Designing an antibody against an ArsR/SmtB family transcription factor

The target is an ArsR/SmtB family transcription factor from Halobacteria, possibly a single domain of it. The binder is an antibody Fv, with heavy chain (HC) and light chain (LC) residues numbered sequentially along each chain.

Target sequence: MAQTHPPQRPDKTRAGPEETIQATELVALLDDEHAREIITAISEEAKAAREIVTECNSSRPTVYRRLNRLQEAGLVTTAMRYDSDGHHCKTFRLRYDSASIRLGADGLCCTVEASDS

Starting design: VH: DVQLQESGPSLVKPSQTLSLTCSVTGDSITDNYWSWIRKFPGNRLEYMGYVEDRRAIFYNPSLKSRISITRDTSKNQYYLDLNSVTTEDTATYYCANDDFDYWGQGTLVTVSA VL: DIVLTQSPATLSVTPGNSVSLSCRASQSISEELHWYQQKSHESPRLLIKYITERLSGIPSRFSGSGSGTDFTLSINSVETEDFGMYFCQQDYKKNPTFGGGTKLEIK

Modelled complex:
């Protein structure tokens, strides 16, 4: 469905691959213990949902609910992985490796940044 | 619709293994995870564990040394084995899916000499 | 493990009156609190998930509320088919746990 991060807007201090995301949305997600567990689990490599479940201290339904929220917020993206058995599985990866929150004239502004590839 | 049905003995002697089967119809067990829950006399419910197709298993830590949950995808069944039972294991045993919105009818297992 | 404490253990009510059932968690469980009904000789039936989300086919007289550690199941204008056991359940942590139940019985 639709991503939650807004289109990039002009920012005189920004250059390169930064994006803006709703600050309240990001803060709520990062305050969530299980969302943080998922972020940690996929920080080094993309993983299938069932692999993430084994690494988290939360139930399977809770992991899926948090993955959906992270994906809707635009923090997580998916790709297909093909097993040697011919099966397809969806994997989840972080889109960004850093986020910054700035206090500004319009309240809180959040920017996210992918690492250099 | 999805239906689950428990089967197995209703009486087991102490120190033996309690073995139950859950037969699933209306859906394949291969892409989901499937649970066992039990209800003791006095209406206390205890989650026992789940199995996913070959890859992920979780057991309640209080049962970890005694419990085994397995499956047979060709029969669309999954199984509970609980070793070294005592009278404290007398309960109604349920199978259920991972969202707990489909439950079997339950089967009472009494552990008695 | 997260302990869910339900009160009262037994609640007697005349049909037509309204009741509230309490569930308290030993720690915050966010929104991962669910309610079940179990009538005599039947399996548990999921009524409400995630505190407030009534499942399809569940009468509107059932509603859930609460947050954090304190949760309530409300039944407005209790009907004779509503008597039985009610359980809360959490799946915030890996080991799902259930409350001890509240028996709703006719006064």
């Amino acid at each position: 469905m639709a991503q939650t991060h807004p289109p990039q807007r002009p920012d005189k201090t920004r250059a390169g691959p930064e994006e803006t995301i709703q600050a309240t949305e990001l803060v709520a997600l990062l305050d969530d213990e299980h969302a943080r567990e998922i972020i940690t689990a996929i920080s080094e490599e993309a993983k299938a949902a069932r692999e993430i479940v084994t690494e988290c201290n939360s139930s399977r339904p809770t992991v899926y609910r948090r993955l959906n929220r992270l994906q809707e917020a635009g923090l997580v993206t998916t790709a297909m992985r093909y097993d040697s058995d011919g099966h397809h599985c969806k994997t989840f990866r972080l889109r960004y490796d850093s986020a910054s929150i700035r206090l500004g004239a319009d309240g809180l502004c959040c920017t996210v940044e992918a690492s250099d590839s | 619709d999805v239906q689950l049905q428990e089967s197995g003995p209703s009486l087991v002697k102490p120190s033996q293994t309690l073995s139950l089967t859950c037969s699933v119809t209306g859906d394949s067990i291969t892409d989901n995870y499937w649970s066992w829950i039990r209800k003791f006399p006095g209406n206390r419910l205890e989650y026992m564990g789940y199995v996913e197709d070959r890859r992920a298993i979780f057991y309640n830590p209080s049962l970890k040394s005694r419990i085994s949950i397995t499956r047979d995808t060709s029969k669309n069944q999954y199984y509970l084995d609980l070793n070294s039972v005592t009278t404290e294991d007398t309960a109604t045993y349920y199978c259920a899916n991972d969202d707990f919105d489909y439950w079997g009818q339950g089967t009472l297992v009494t552990v008695s000499a | 493990d997260i302990v869910l404490t339900q009160s009262p253990a037994t609640l007697s009510v005349t049909p037509g009156n309204s009741v509230s059932l309490s569930c308290r968690a030993s720690q915050s469980i966010s929104e991962e609190l669910h309610w079940y009904q179990q009538k005599s000789h039947e399996s548990p039936r999921l009524l409400i998930k995630y505190i407030t989300e009534r499942l399809s086919g569940i009468p509107s007289r059932f509603s859930g509320s609460g947050s954090g550690t304190d949760f309530t199941l409300s039944i407005n204008s209790v009907e004779t088919e509503d008597f039985g056991m009610y359980f809360c359940q959490q799946d915030y942590k890996k080991n799902p746990t259930f409350g001890g139940g509240t028996k709703l019985e006719i006064k």

The site is mostly helical. It takes in target Asp32, Glu33 and His34, a loop from Cys56 to Ser59, and helical surfaces carrying Arg50, Val53, Arg60, Thr62, Arg65, Arg66 and Arg69.

All structures and binding changes here are computed predictions, not measurements. Each variant is made from, and compared with, the best design so far, called the parent sequence.

1. LC p.Tyr92Pro with LC p.Lys93Leu is predicted to impair binding greatly. In the parent, LC Tyr92 hydrogen-bonds to target Glu33 and rests against His34, while LC Lys93 forms a salt bridge with that glutamate. The variant has no reliable pose. Neither new side chain can make those polar contacts, and proline may also distort the loop.

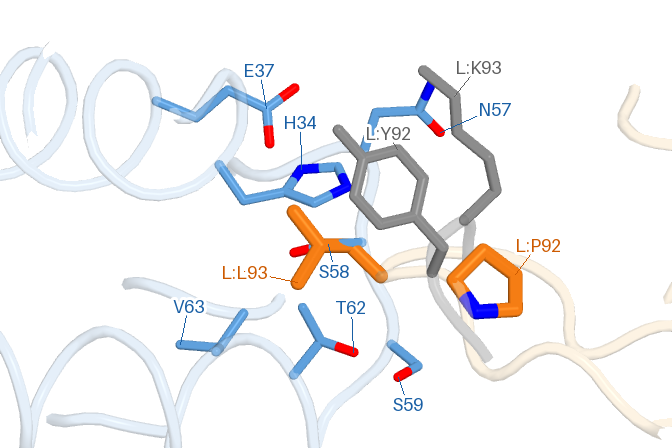
LC p.Tyr92Pro and p.Lys93Leu laid onto the parent's pose, with old side chains gray, new ones orange and target residues, including His34 and Ser59, blue. Throughout, dashed lines are the polar contacts of just the one model drawn; the text counts only contacts that most of the models share.

2. HC p.Tyr33Phe leaves predicted binding essentially unchanged. The tyrosine lies against target Arg60, and the phenylalanine keeps that contact while reaching Arg50 and Val53. The hydroxyl seems dispensable, but the parent sequence stays.

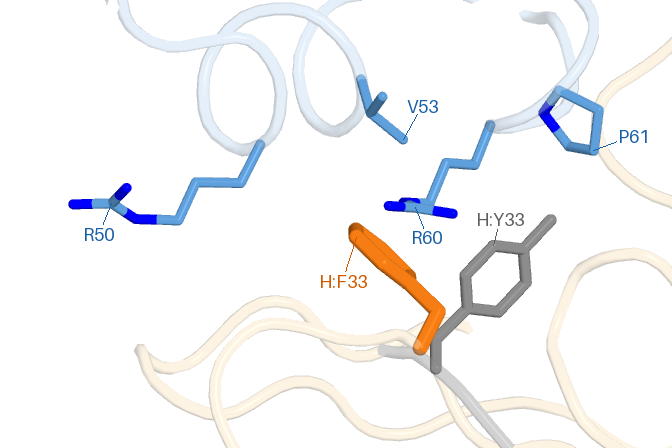
HC p.Tyr33Phe beside target Arg50, Val53 and Arg60.

3. The variant with HC p.Tyr33Trp and LC p.Glu31Asp ranks lower. The parent's HC Tyr33 touches target Arg60, and its LC Glu31 pairs with target Arg65 and Arg69. A shorter acid might reach those arginines less well, but without a dependable pose the cause remains open.

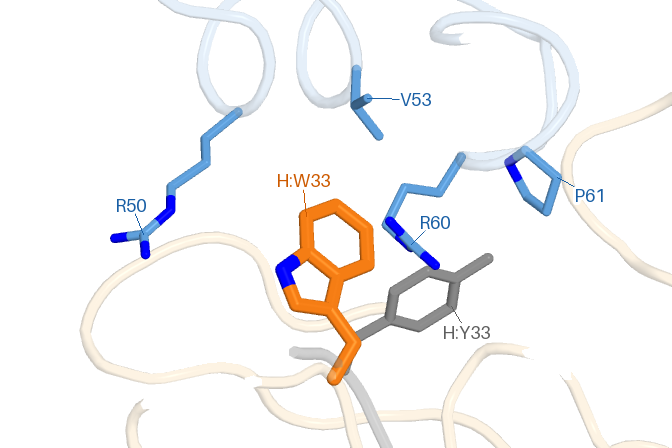
HC p.Tyr33Trp with target Arg50, Val53 and Arg60.

4. With HC p.Tyr33Glu, predicted binding is about the same. Glutamate preserves the packing against target Arg60 and adds a salt bridge to it, while HC Arg54 gains one with target Asp83. The cost of taking charges out of water may offset these pairings.

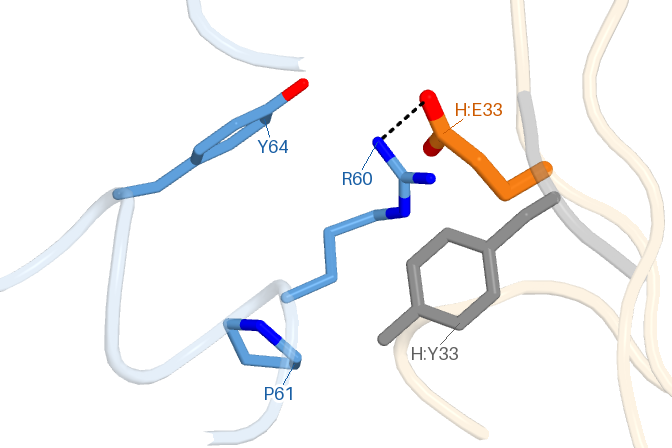
HC p.Tyr33Glu near target Arg60, Pro61 and Tyr64.

5. Combining HC p.Tyr33Asp and LC p.Lys94Met sharply reduces predicted binding. The variant cannot be placed with confidence. It gives up the ring beside target Arg60 and the lysine that hydrogen-bonds to the backbone of target Val53 and Cys56. Methionine cannot replace those bonds, a plausible cause that is not tested alone.

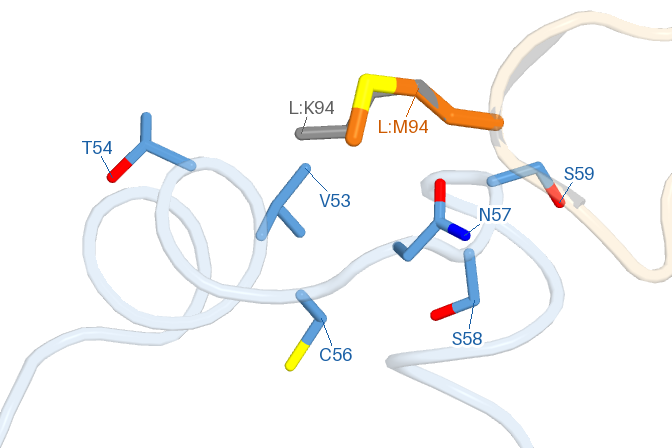
LC p.Lys94Met laid onto the parent's pose, near target Val53, Cys56 and Asn57.

6. The LC p.Lys93Tyr variant is predicted to bind far more tightly. A salt bridge to target Glu33 becomes a hydrogen bond, and the new ring settles against target His34. Neighboring LC Tyr92 gains a hydrogen bond to target Asp32 and contact with Thr62. Aromatic packing appears to suit this patch better than a flexible charge, and this becomes the parent sequence.

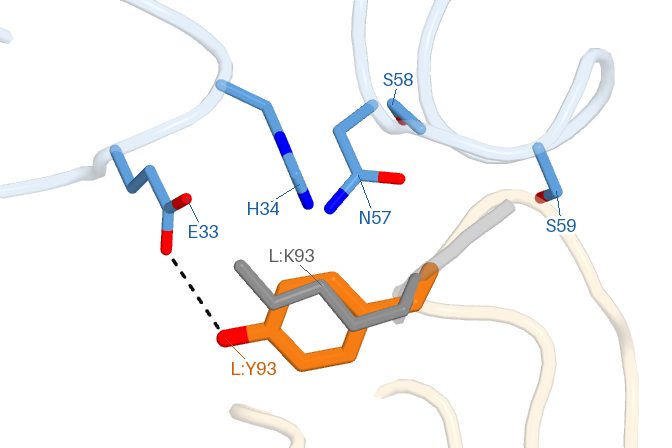
LC p.Lys93Tyr beside target Glu33 and His34.

7. Together, HC p.Tyr33Trp and HC p.Glu52Tyr improve predicted binding. Tryptophan extends the contact from target Arg60 to Arg50 and Val53, and hydrogen-bonds to Tyr64. The new tyrosine lies against target Arg50, which the glutamate only grazed. HC Asp53 and Asp99 gain salt bridges to target Arg50 and Arg60 respectively, though LC Ser30 loses a hydrogen bond to target Arg66. Broad rings may suit the flat faces of arginines. Both substitutions carry forward, their separate effects unknown.

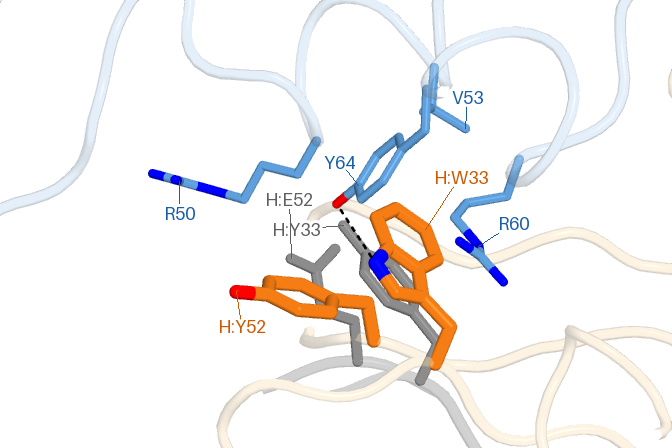
HC p.Tyr33Trp and p.Glu52Tyr with target Arg50, Val53, Arg60 and Tyr64.

8. HC p.Asp99Glu plus LC p.Asp91Ser ranks far lower. The HC acid still pairs with target Arg60, and the LC serine retains backbone hydrogen bonds with target Ser59 and Thr62. Elsewhere, amid some gains, LC Glu32 loses its salt bridge to target Arg65 and HC Trp33 its bond to target Tyr64. The changed lengths or lost charge may unsettle neighboring contacts.

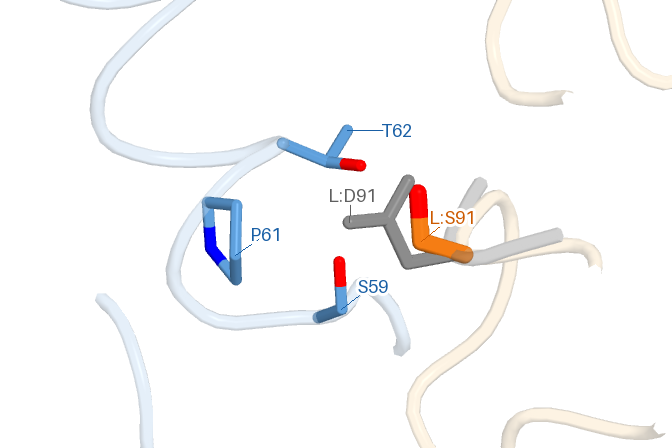
LC p.Asp91Ser near target Ser59, Pro61 and Thr62.

9. LC p.Asp91Asn alone is predicted to impair binding. The backbone hydrogen bonds with target Ser59 and Thr62 persist, although LC Lys94 loses contact with target Ser58. Asparagine is nearly the size of aspartate, which suggests that the negative charge matters near this arginine-rich surface.

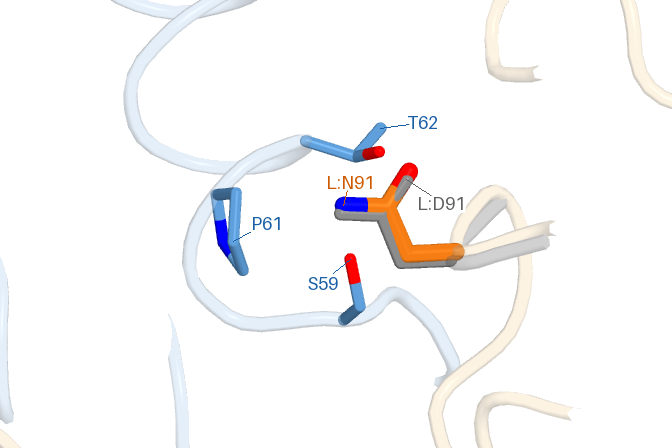
LC p.Asp91Asn beside target Ser59, Pro61 and Thr62.

10. Predicted binding is greatly reduced by HC p.Asp98Arg with LC p.Glu32Arg. In the parent, HC Asp98 pairs with target Arg60, and LC Glu32 with target Arg65 and Arg66. No trustworthy pose emerges, but reversing both charges probably turns attraction into repulsion.

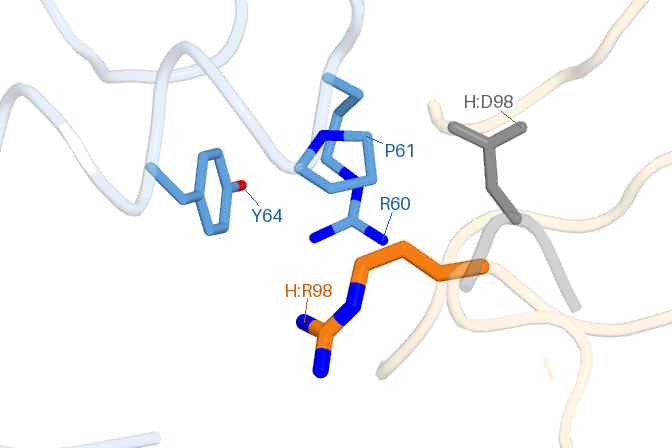
HC p.Asp98Arg laid onto the parent's pose, near target Arg60 and Tyr64.

11. A variant carrying HC p.Ala56Asn and LC p.Glu32Asp is predicted to bind more weakly. Asparagine meets target Arg50 and hydrogen-bonds to Thr54, both scarcely touched by alanine, but HC Asp53 loses its salt bridge to that arginine. The shorter LC acid holds target Arg66 and lets go of Arg65. The lost charge pairs may outweigh the gains.

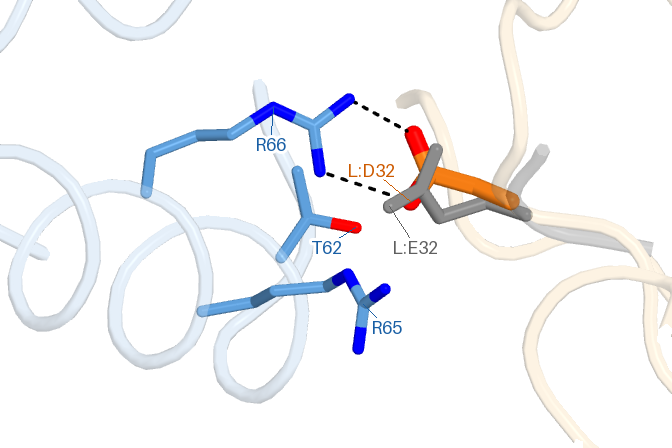
LC p.Glu32Asp with target Thr62, Arg65 and Arg66.

12. Pairing HC p.Ala56Asn with LC p.Asp91Asn strongly impairs predicted binding. HC Asn56 again reaches target Arg50 and Thr54 while the HC Asp53 salt bridge disappears, and LC Asn91 keeps its backbone bonds. The drop exceeds that of variant 9, so the HC substitution seems to add a cost in this setting.

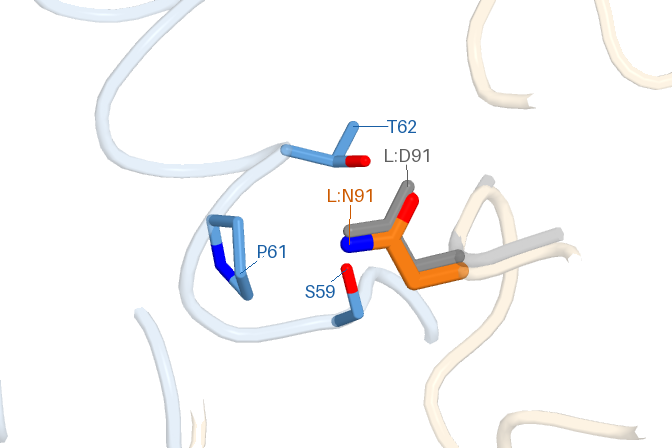
LC p.Asp91Asn with target Ser59, Pro61 and Thr62.

13. LC p.Glu32Arg with LC p.Tyr93Trp ranks much lower. The substitutions replace the acid that pairs with target Arg65 and Arg66 and enlarge the ring against target Glu33 and His34. The pose is uncertain. Repulsion at LC position 32 would fit both this result and variant 10, leaving the tryptophan's effect unknown.

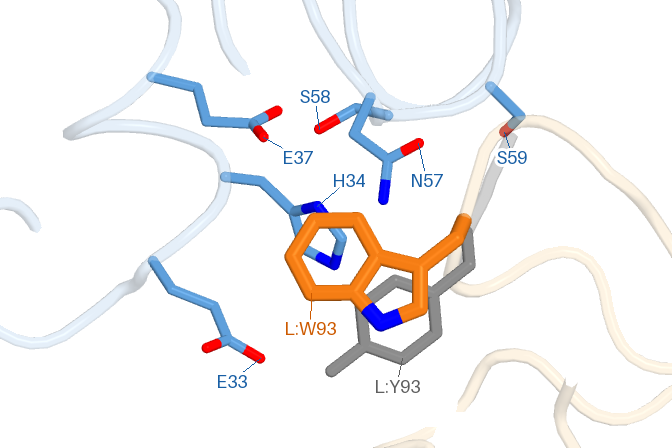
LC p.Tyr93Trp near target Glu33, His34 and Ser59.

14. HC p.Tyr50Asp causes a large reduction in predicted binding. The tyrosine only brushes target Val53 and the aspartate makes no lasting contact, so direct contacts explain little. HC Trp33 and Asp53 both lose hold of target Arg50, hinting that the ring supports its neighbors.

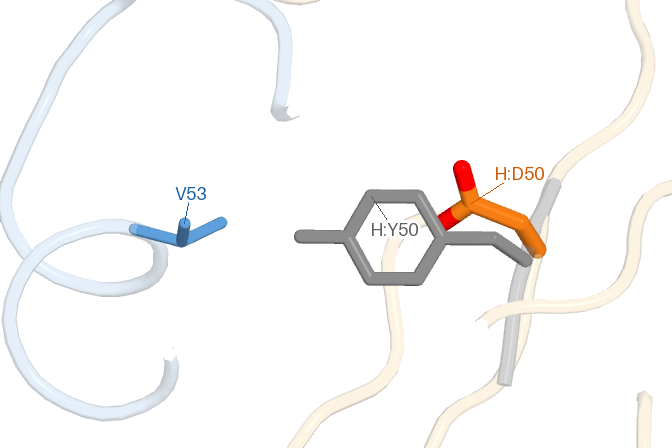
HC p.Tyr50Asp near target Val53.

15. Predicted binding is roughly unchanged by LC p.Tyr93Phe. The contacts with target Glu33 go, including the hydrogen bond, but packing against His34 and a backbone bond with Ser59 remain. The ring therefore seems more important than its hydroxyl. The parent sequence keeps tyrosine.

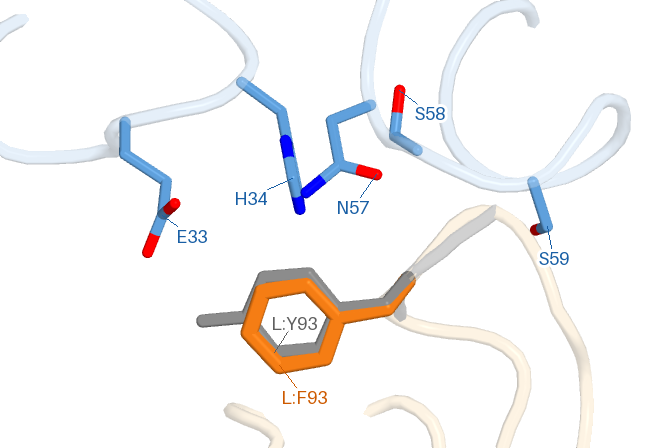
LC p.Tyr93Phe beside target Glu33, His34 and Ser59.

16. With LC p.Tyr50Asp and LC p.Tyr92Phe, the antibody is predicted to bind far more weakly. Aspartate stays against target Arg65 and adds a salt bridge, while phenylalanine retains the contacts with target His34. LC Lys94 slips off target Ser58, but the contacts do not explain so large a drop.

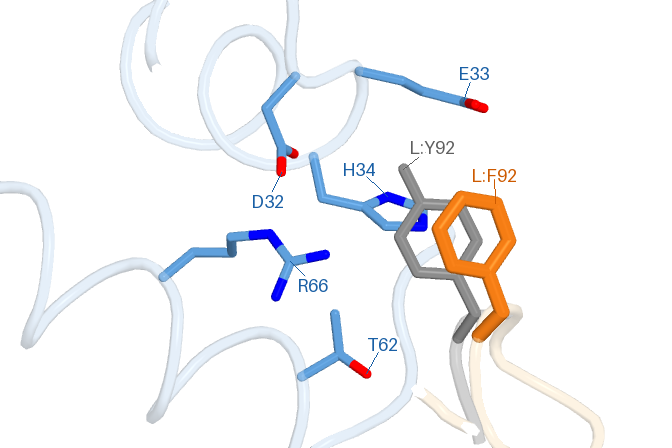
LC p.Tyr92Phe among target Asp32, Glu33, His34 and Thr62.

17. HC p.Ala56Phe ranks about level with the parent sequence and is not kept. The ring covers target Arg50, Glu51 and Thr54, where alanine makes little contact. However, HC Trp33 loses its bond to target Tyr64 and HC Asp53 its salt bridge to target Arg50, so gains and losses may cancel.

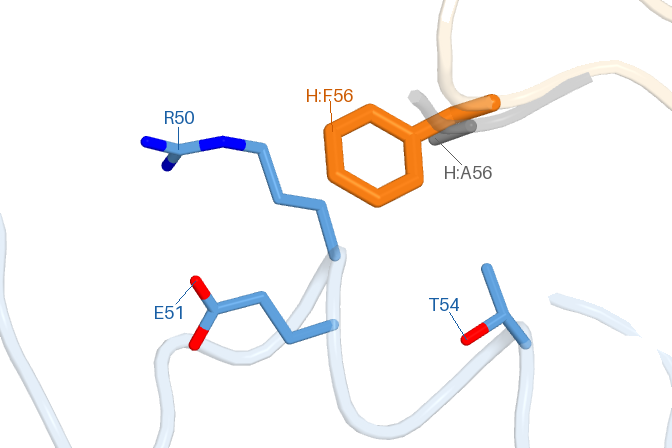
HC p.Ala56Phe with target Arg50, Glu51 and Thr54.

18. HC p.Phe100Leu with LC p.Pro96Arg is predicted to improve binding. Neither HC side chain contacts the target consistently, and the LC arginine only skims target Ser59 and Pro61, much as proline skims Ser59. Elsewhere, LC Ser30 regains its hydrogen bond to target Arg66 and LC Glu32 meets target Thr62, while HC Trp33 loses its bond to target Tyr64. The benefit may be indirect, perhaps through loop positioning. Both substitutions are kept.

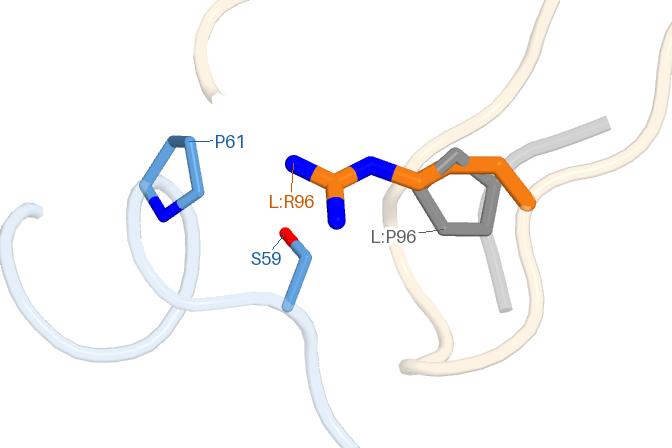
LC p.Pro96Arg near target Ser59 and Pro61.

Variant 18 is the best design overall, ranking far higher than the start with a confidently predicted interface. It carries HC p.Tyr33Trp, p.Glu52Tyr and p.Phe100Leu, along with LC p.Lys93Tyr and p.Pro96Arg.

Final design: VH: DVQLQESGPSLVKPSQTLSLTCSVTGDSITDNWWSWIRKFPGNRLEYMGYVYDRRAIFYNPSLKSRISITRDTSKNQYYLDLNSVTTEDTATYYCANDDLDYWGQGTLVTVSA VL: DIVLTQSPATLSVTPGNSVSLSCRASQSISEELHWYQQKSHESPRLLIKYITERLSGIPSRFSGSGSGTDFTLSINSVETEDFGMYFCQQDYYKNRTFGGGTKLEIK

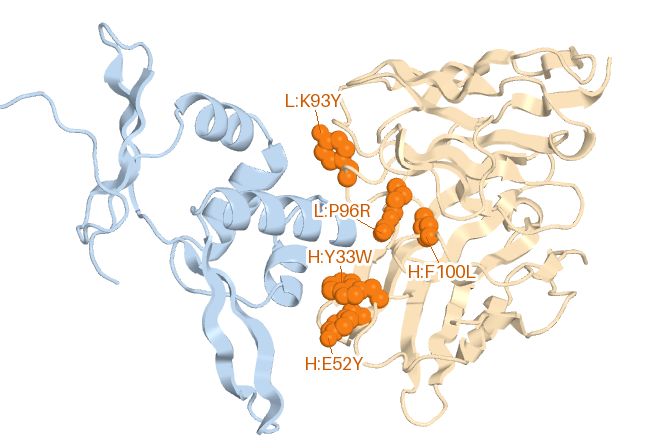
The final complex, with the target pale blue, the binder pale orange and side chains that differ from the start as orange spheres.

Against this target, the predictions favor acids facing the arginines: HC Asp98 and Asp99 at target Arg60, and LC Glu31 and Glu32 at target Arg65, Arg66 and Arg69. They also favor aspartate at LC 91 and an aromatic ring at LC 93 against target His34, the clearest gain from a single substitution. HC Trp33 and Tyr52 are favored as a pair around target Arg50, as are HC Leu100 and LC Arg96 despite little direct contact. HC Tyr50 appears worth keeping too, as do LC Tyr50, Tyr92 and Lys94, although those three are changed only in combinations.

The predictions disfavor variants that put arginine opposite the target's arginines, shorten the LC glutamates or neutralize LC Asp91. Extra contacts alone, as at HC 56, do not reliably improve predicted binding.